Q: The target is a LytTR family transcriptional regulator from Periweissella cryptocerci.

Target sequence: MTALLRQKAKRAMQIEFKKDPALTEAEVAVDVRAQVETADTDRLMTYIGAFQTQNKVLLVNDRKRKVLVQVPEDEIISIEVQKDFITIVTKQNMYEERERLYKVLESLSPDKFIQVAKASVINLEYLKQIEVTRMGTTIAVLVNNQEVVVTRTYYKALKQRMGA

Starting binder: GDYVLAKVDFENNTVEFKLDEEFLKKLAKAFGDVSLEDVKEEMEYYAKLIRNAKSKKEFFEYVSQLLEFIANFSEEIEEQ

A model of the two together, with the target as the first chain:
Amino acid sequence: MTALLRQKAKRAMQIEFKKDPALTEAEVAVDVRAQVETADTDRLMTYIGAFQTQNKVLLVNDRKRKVLVQVPEDEIISIEVQKDFITIVTKQNMYEERERLYKVLESLSPDKFIQVAKASVINLEYLKQIEVTRMGTTIAVLVNNQEVVVTRTYYKALKQRMGA
Amino acid sequence: GDYVLAKVDFENNTVEFKLDEEFLKKLAKAFGDVSLEDVKEEMEYYAKLIRNAKSKKEFFEYVSQLLEFIANFSEEIEEQ
Repeated sequence: MTALLRQKAKRAMQIEFKKDPALTEAEVAVDVRAQVETADTDRLMTYIGAFQTQNKVLLVNDRKRKVLVQVPEDEIISIEVQKDFITIVTKQNMYEERERLYKVLESLSPDKFIQVAKASVINLEYLKQIEVTRMGTTIAVLVNNQEVVVTRTYYKALKQRMGA
Repeated sequence: GDYVLAKVDFENNTVEFKLDEEFLKKLAKAFGDVSLEDVKEEMEYYAKLIRNAKSKKEFFEYVSQLLEFIANFSEEIEEQ
């Protein structure tokens, strides 16, 4: 046991499943154990928290259809502001909602979505290409061929996220 | 529309440049009248780094260097 535990510590992370009859069928508990809390363990706990709801949904008050729609987070390609409403673009549909972009962004998984302009949020899983024009404009090209300008204010954050 | 100078493809980890002779001349002038061949070599250097990156971290670092190179060039042209 001791030699095996020492060997597992050399591999950076030990993962073990334990049955816990005190939990309900819907619950999962995760213990992150380390000698001290660091930026790395904080990032790990954030990542684990975002994973717990793999089918996270955004509840959208669709102004065109005047109904509430459950939009799976993993279907969302981009969200853009247009005057008084946001446009939520998915693989199959497009929804319009009277809501502020920052409130929607707060409800989304931060490891999947990033703001690339004052009025634009993209899902990094659907980023196909970055194009740079002769005039120095950076354009994110998404899998649906939508083009989103990445402004200089937000470019550094995008670069940092692509490197993680 | 605007002329696409560089395209970075994240599905294939590739970079493509669309350069014509007129644009290469402007690049060479912007960097202090270096030769067209030197500019081509610099662009191919970045392409080689990106193509041979050993990790996603290296890939994005080299892409970042390329994007900064192009951005500095665009500012130089505007100052003309």

A: All structures and binding effects discussed here are computed predictions, not experimental measurements.

Q: The starting binder has no reliable pose, so its contacts are unknown. What does E11Q do in a loop?

A: Predicted binding is essentially unchanged, although Gln11 rests against target Lys128. The starting sequence remains the working design.

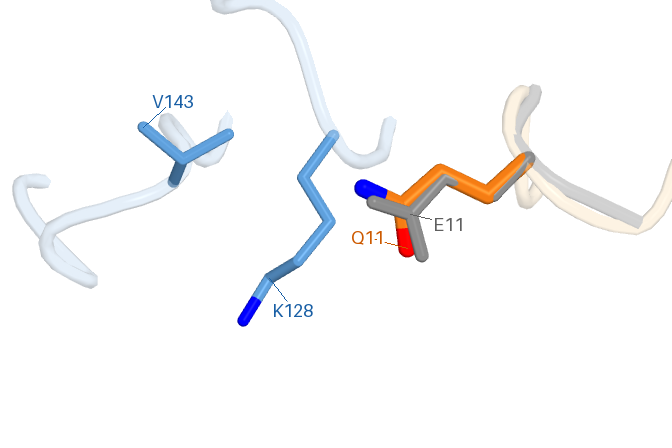
E11Q near target Lys128 and Val143, with the old side chain gray, the new one orange and target residues blue. These views use one predicted model apiece and draw its polar contacts as dashes; a bond that most other predictions lack is treated as absent in the text.

Q: What about L5Y, in the binder's first strand?

A: Predicted affinity decreases, so Leu5 stays. The pose remains uncertain, leaving no contacts to explain why.

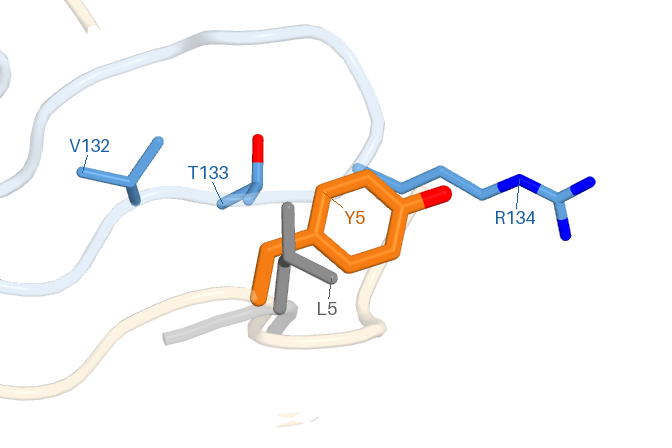
L5Y near target Val132, Thr133 and Arg134.

Q: And L67M, in its third helix?

A: This is predicted to be neutral and is not kept. The binder still has no settled placement.

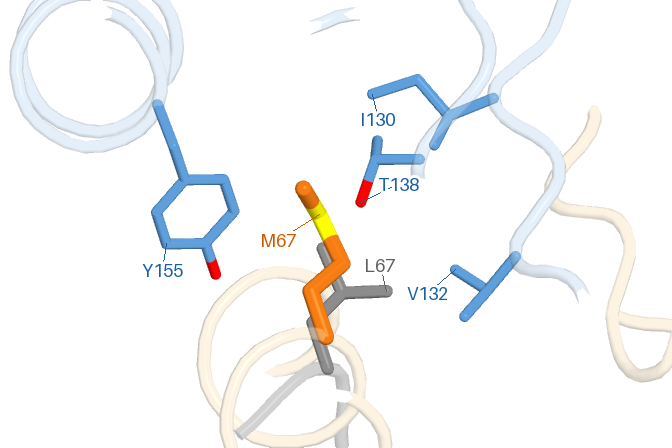
L67M near target Ile130, Val132, Thr138 and Tyr155.

Q: A6L/A71E replaces alanines in that strand and that helix. What happens?

A: Predicted affinity increases greatly, and this mutant becomes the working design. Leu6 lies against target Val132, their backbones hydrogen-bonded, while Glu71 touches target Tyr155 and forms a salt bridge with Lys159. Strand pairing and charge attraction may together anchor the binder, but neither substitution can be credited alone.

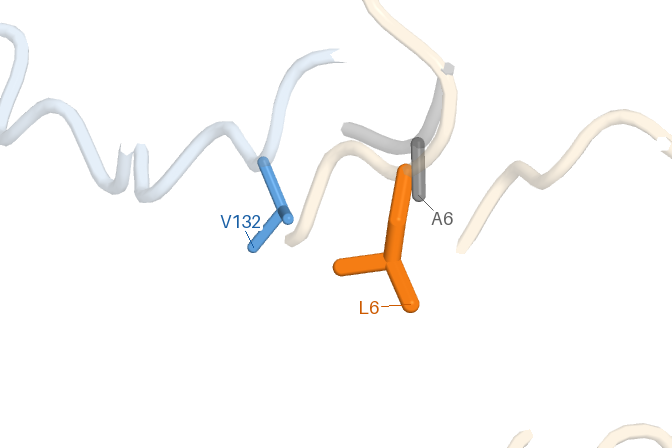
A6L beside target Val132.

Q: Helix residue Glu68 leans on target Lys159. How does E68Y fare?

A: Predicted binding is about the same, so Glu68 stays. Tyrosine touches the same lysine, apparently adding little.

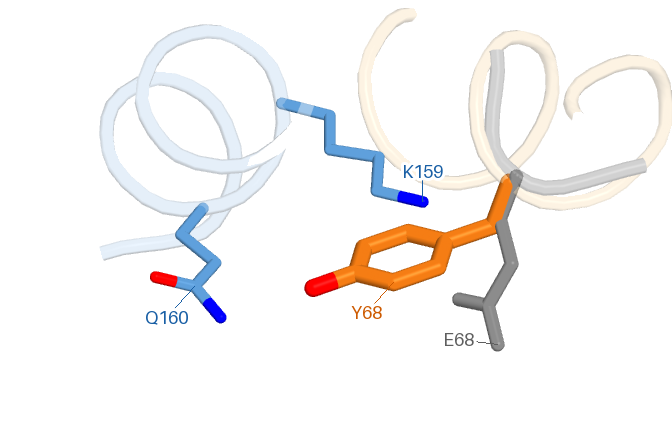
E68Y near target Lys159 and Gln160.

Q: In the strand, Lys7 touches target Gln129 and Glu131, and Val8 pairs with the backbone of target Ile130. What does K7R/V8I do?

A: The pair is predicted to be beneficial and is carried forward. Arg7 adds a hydrogen bond to target Gln129 and a salt bridge with Glu131, while Ile8 keeps the pairing and nestles against target Ile130. Binder Asp9 loses contact with Gln129. Arginine's reach and isoleucine's extra carbon could both contribute.

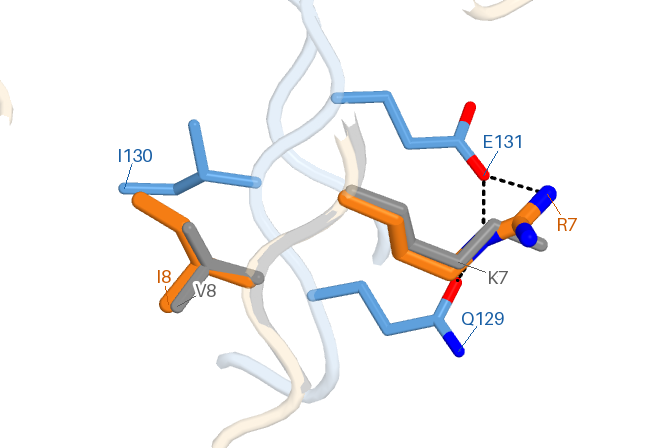
K7R/V8I along target Gln129, Ile130 and Glu131.

Q: In the helix, Ser74 hydrogen-bonds to target Thr138 and touches Tyr155, while Ile77 meets target Thr151. What about S74I/I77V?

A: Predicted binding is improved, and both join the working design. Ile74 gives up the hydrogen bond but contacts target Val132 and Tyr155; Val77 only grazes target Thr151 and Arg152. Covering that nonpolar patch may outweigh the lost bond, though the two effects are not separated.

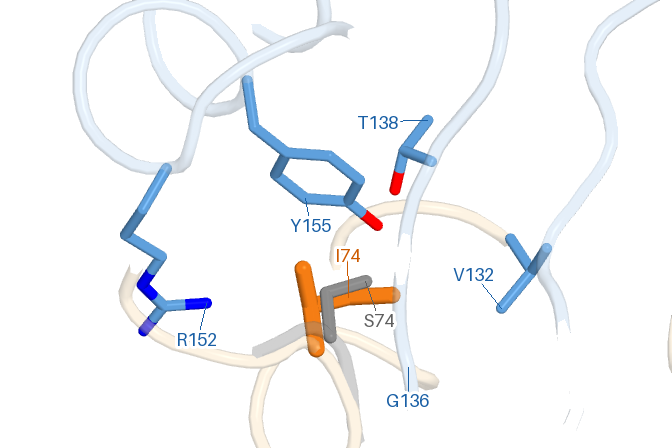
S74I among target Val132, Thr138 and Tyr155.

Q: Leu6 sits against target Val132, and Leu67 against target Tyr155 and Lys159. What follows from L6I/L67S?

A: Predicted affinity decreases sharply, so both leucines stay. Ile6 retains its contacts, whereas Ser67 hydrogen-bonds to target Tyr155 but no longer packs against it. Binder Ile8, Val63 and Ser64 also lose interactions. Lost hydrophobic bulk at position 67 is a plausible cause, although isoleucine's branching could matter too.

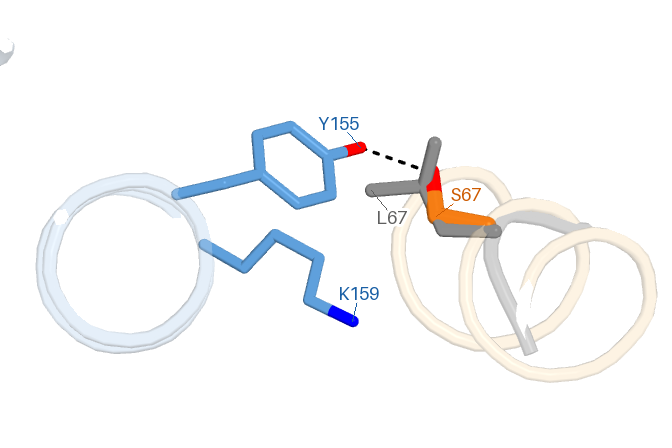
L67S near target Tyr155 and Lys159, with the old binder overlaid on the new pose.

Q: Helix residue Glu75 touches target Gly136, and their backbones share a hydrogen bond. What does E75K do?

A: It is predicted to be strongly deleterious and is dropped. Lys75 finds no lasting partner, and despite some gains elsewhere, binder Arg7, Ile8 and Phe10 lose interactions. A positive charge probably suits this lysine- and arginine-rich target face poorly.

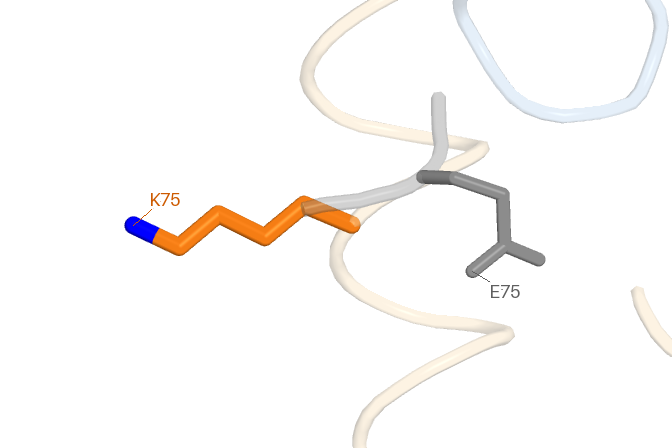
E75K, with the old binder overlaid on the new pose and no target residue close enough to draw.

Q: Glu71 contacts target Arg152, Tyr155, Lys156 and Lys159, and Ile74 spans target Val132 and Tyr155. How about E71G/I74S?

A: Predicted binding is reduced, and the working design stands. Gly71 loses the salt bridge and merely brushes target Tyr155; Ser74 regains the bond to target Thr138 but loses the nonpolar contacts. Either loss could matter, and glycine may also loosen the helix.

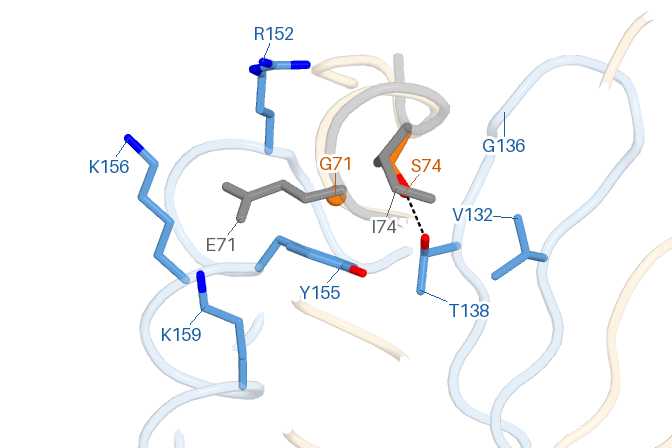
E71G/I74S near target Val132, Thr138, Tyr155 and Lys159.

Q: Ile8 lies against target Ile130, while helix residue Glu79 touches target Thr151 and hydrogen-bonds to the Lys118 backbone. What comes of I8F/E79R?

A: Predicted affinity decreases greatly, so neither is kept. Phe8 still contacts target Ile130, but Arg79 has no stable partner, and binder Asp2 loses its hydrogen bonds to target Thr133, Arg134 and Met135. The bulky ring, the charge reversal or both may be responsible.

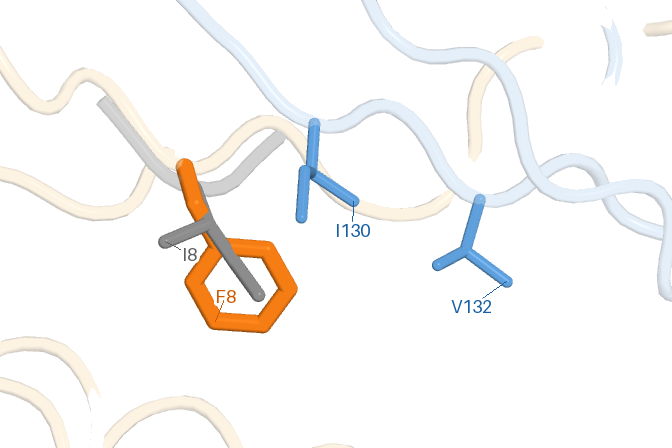
I8F beside target Ile130 and Val132.

Q: And L6K, where the leucine pairs with and rests on target Val132?

A: This mutant is predicted to be highly deleterious, and Leu6 stays. The binder no longer has a reliable pose, probably because a charged side chain is costly to bury at this nonpolar site.

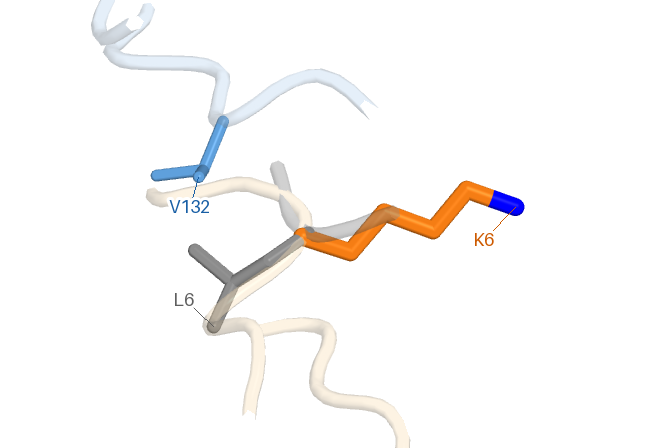
L6K beside target Val132.

Q: Leu5 pairs with the backbone of target Val132 and touches Thr133 and Arg134. What about L5R/I8F, which also changes the neighbour of target Ile130?

A: Predicted binding is much reduced, and the mutant is set aside. Arg5 forms a salt bridge with target Glu131 but loses the backbone pairing, and the pose shifts. Binder Asp2 loses the same bonds in both Phe8 mutants, which casts suspicion on the ring without isolating it.

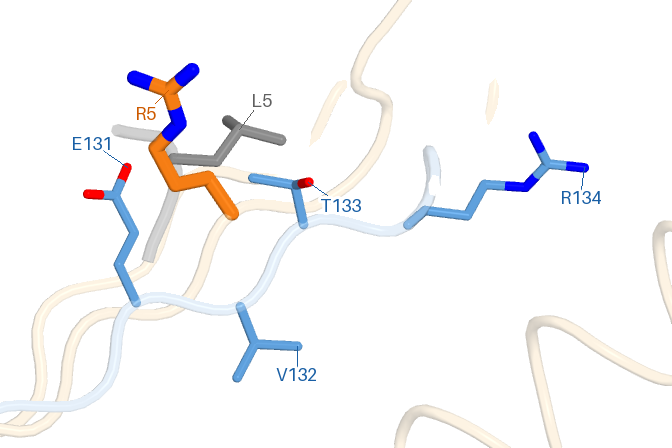
L5R near target Glu131, Val132, Thr133 and Arg134.

Q: Helix residue Phe73 touches target Val132, Arg134 and Gly136. What does F73Y do?

A: Predicted affinity increases, and the working design takes Tyr73. It stays against target Arg134 and hydrogen-bonds to its backbone, so the added hydroxyl is the likely reason. Binder Leu67 and Ile70 also gain contacts with target Ile130 and Val132, respectively, although binder Asp20 and Glu68 lose salt bridges.

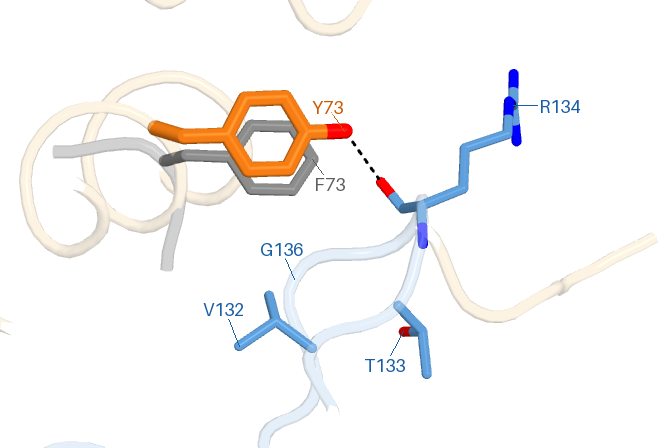
F73Y near target Val132, Thr133, Arg134 and Gly136.

Q: Leu5 still touches target Thr133 and Arg134, and helix residue Phe60 meets target Met162. How does L5F/F60A fare?

A: It is predicted to be deleterious and is not adopted. Phe5 keeps the backbone pairing but trades target Arg134 for Val132, and Arg7 loses its hydrogen bond to target Gln129. Ala60 still touches the methionine, presumably covering less of it. Either substitution could explain the decline.

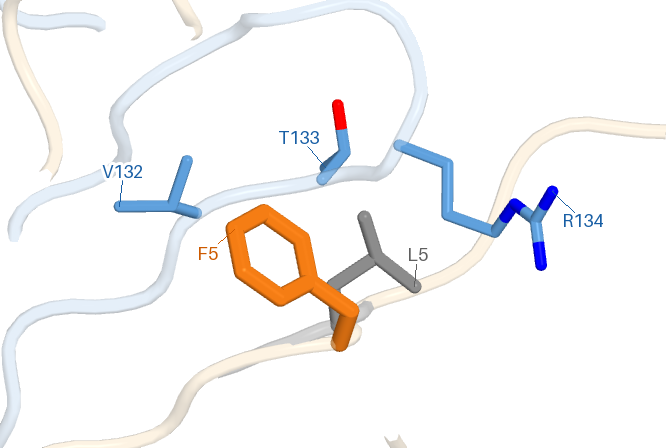
L5F near target Val132, Thr133 and Arg134.

Q: Which design is best overall?

A: The one carrying A6L/K7R/V8I/A71E/F73Y/S74I/I77V, with a confidently modelled interface and greatly improved predicted binding over the start.

Its sequence: GDYVLLRIDFENNTVEFKLDEEFLKKLAKAFGDVSLEDVKEEMEYYAKLIRNAKSKKEFFEYVSQLLEFIENYIEEVEEQ

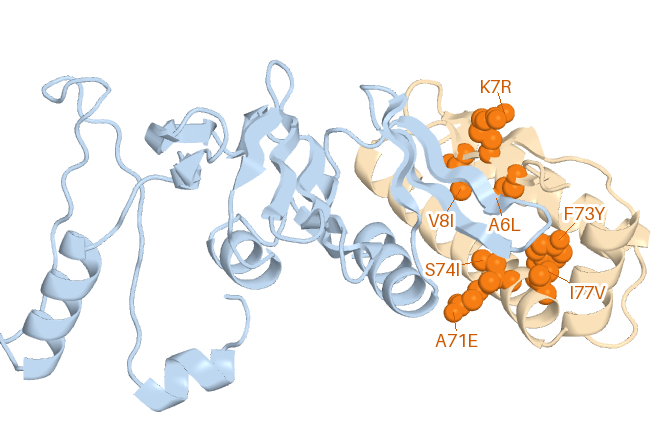
The whole complex, with the target pale blue, the binder pale orange and side chains that differ from the start as orange spheres.

Q: What does this target want from a binder?

A: The predictions favor a strand that pairs with the target backbone at Ile130 and Val132. It carries leucines at positions 5 and 6, isoleucine at 8, and arginine at 7 to reach target Gln129 and Glu131.

Alongside it, they favor a helix with nonpolar Leu67 and Ile74 against target Tyr155, Tyr73 bonded to the backbone of target Arg134, and glutamates at 71 and 75 facing target Lys156, Lys159 and Arg152.

They most clearly disfavor lysine at binder position 6 or 75. Paired substitutions also suggest avoiding phenylalanine at 5 or 8, arginine at 5 or 79, and smaller side chains at 60, 67, 71 or 74.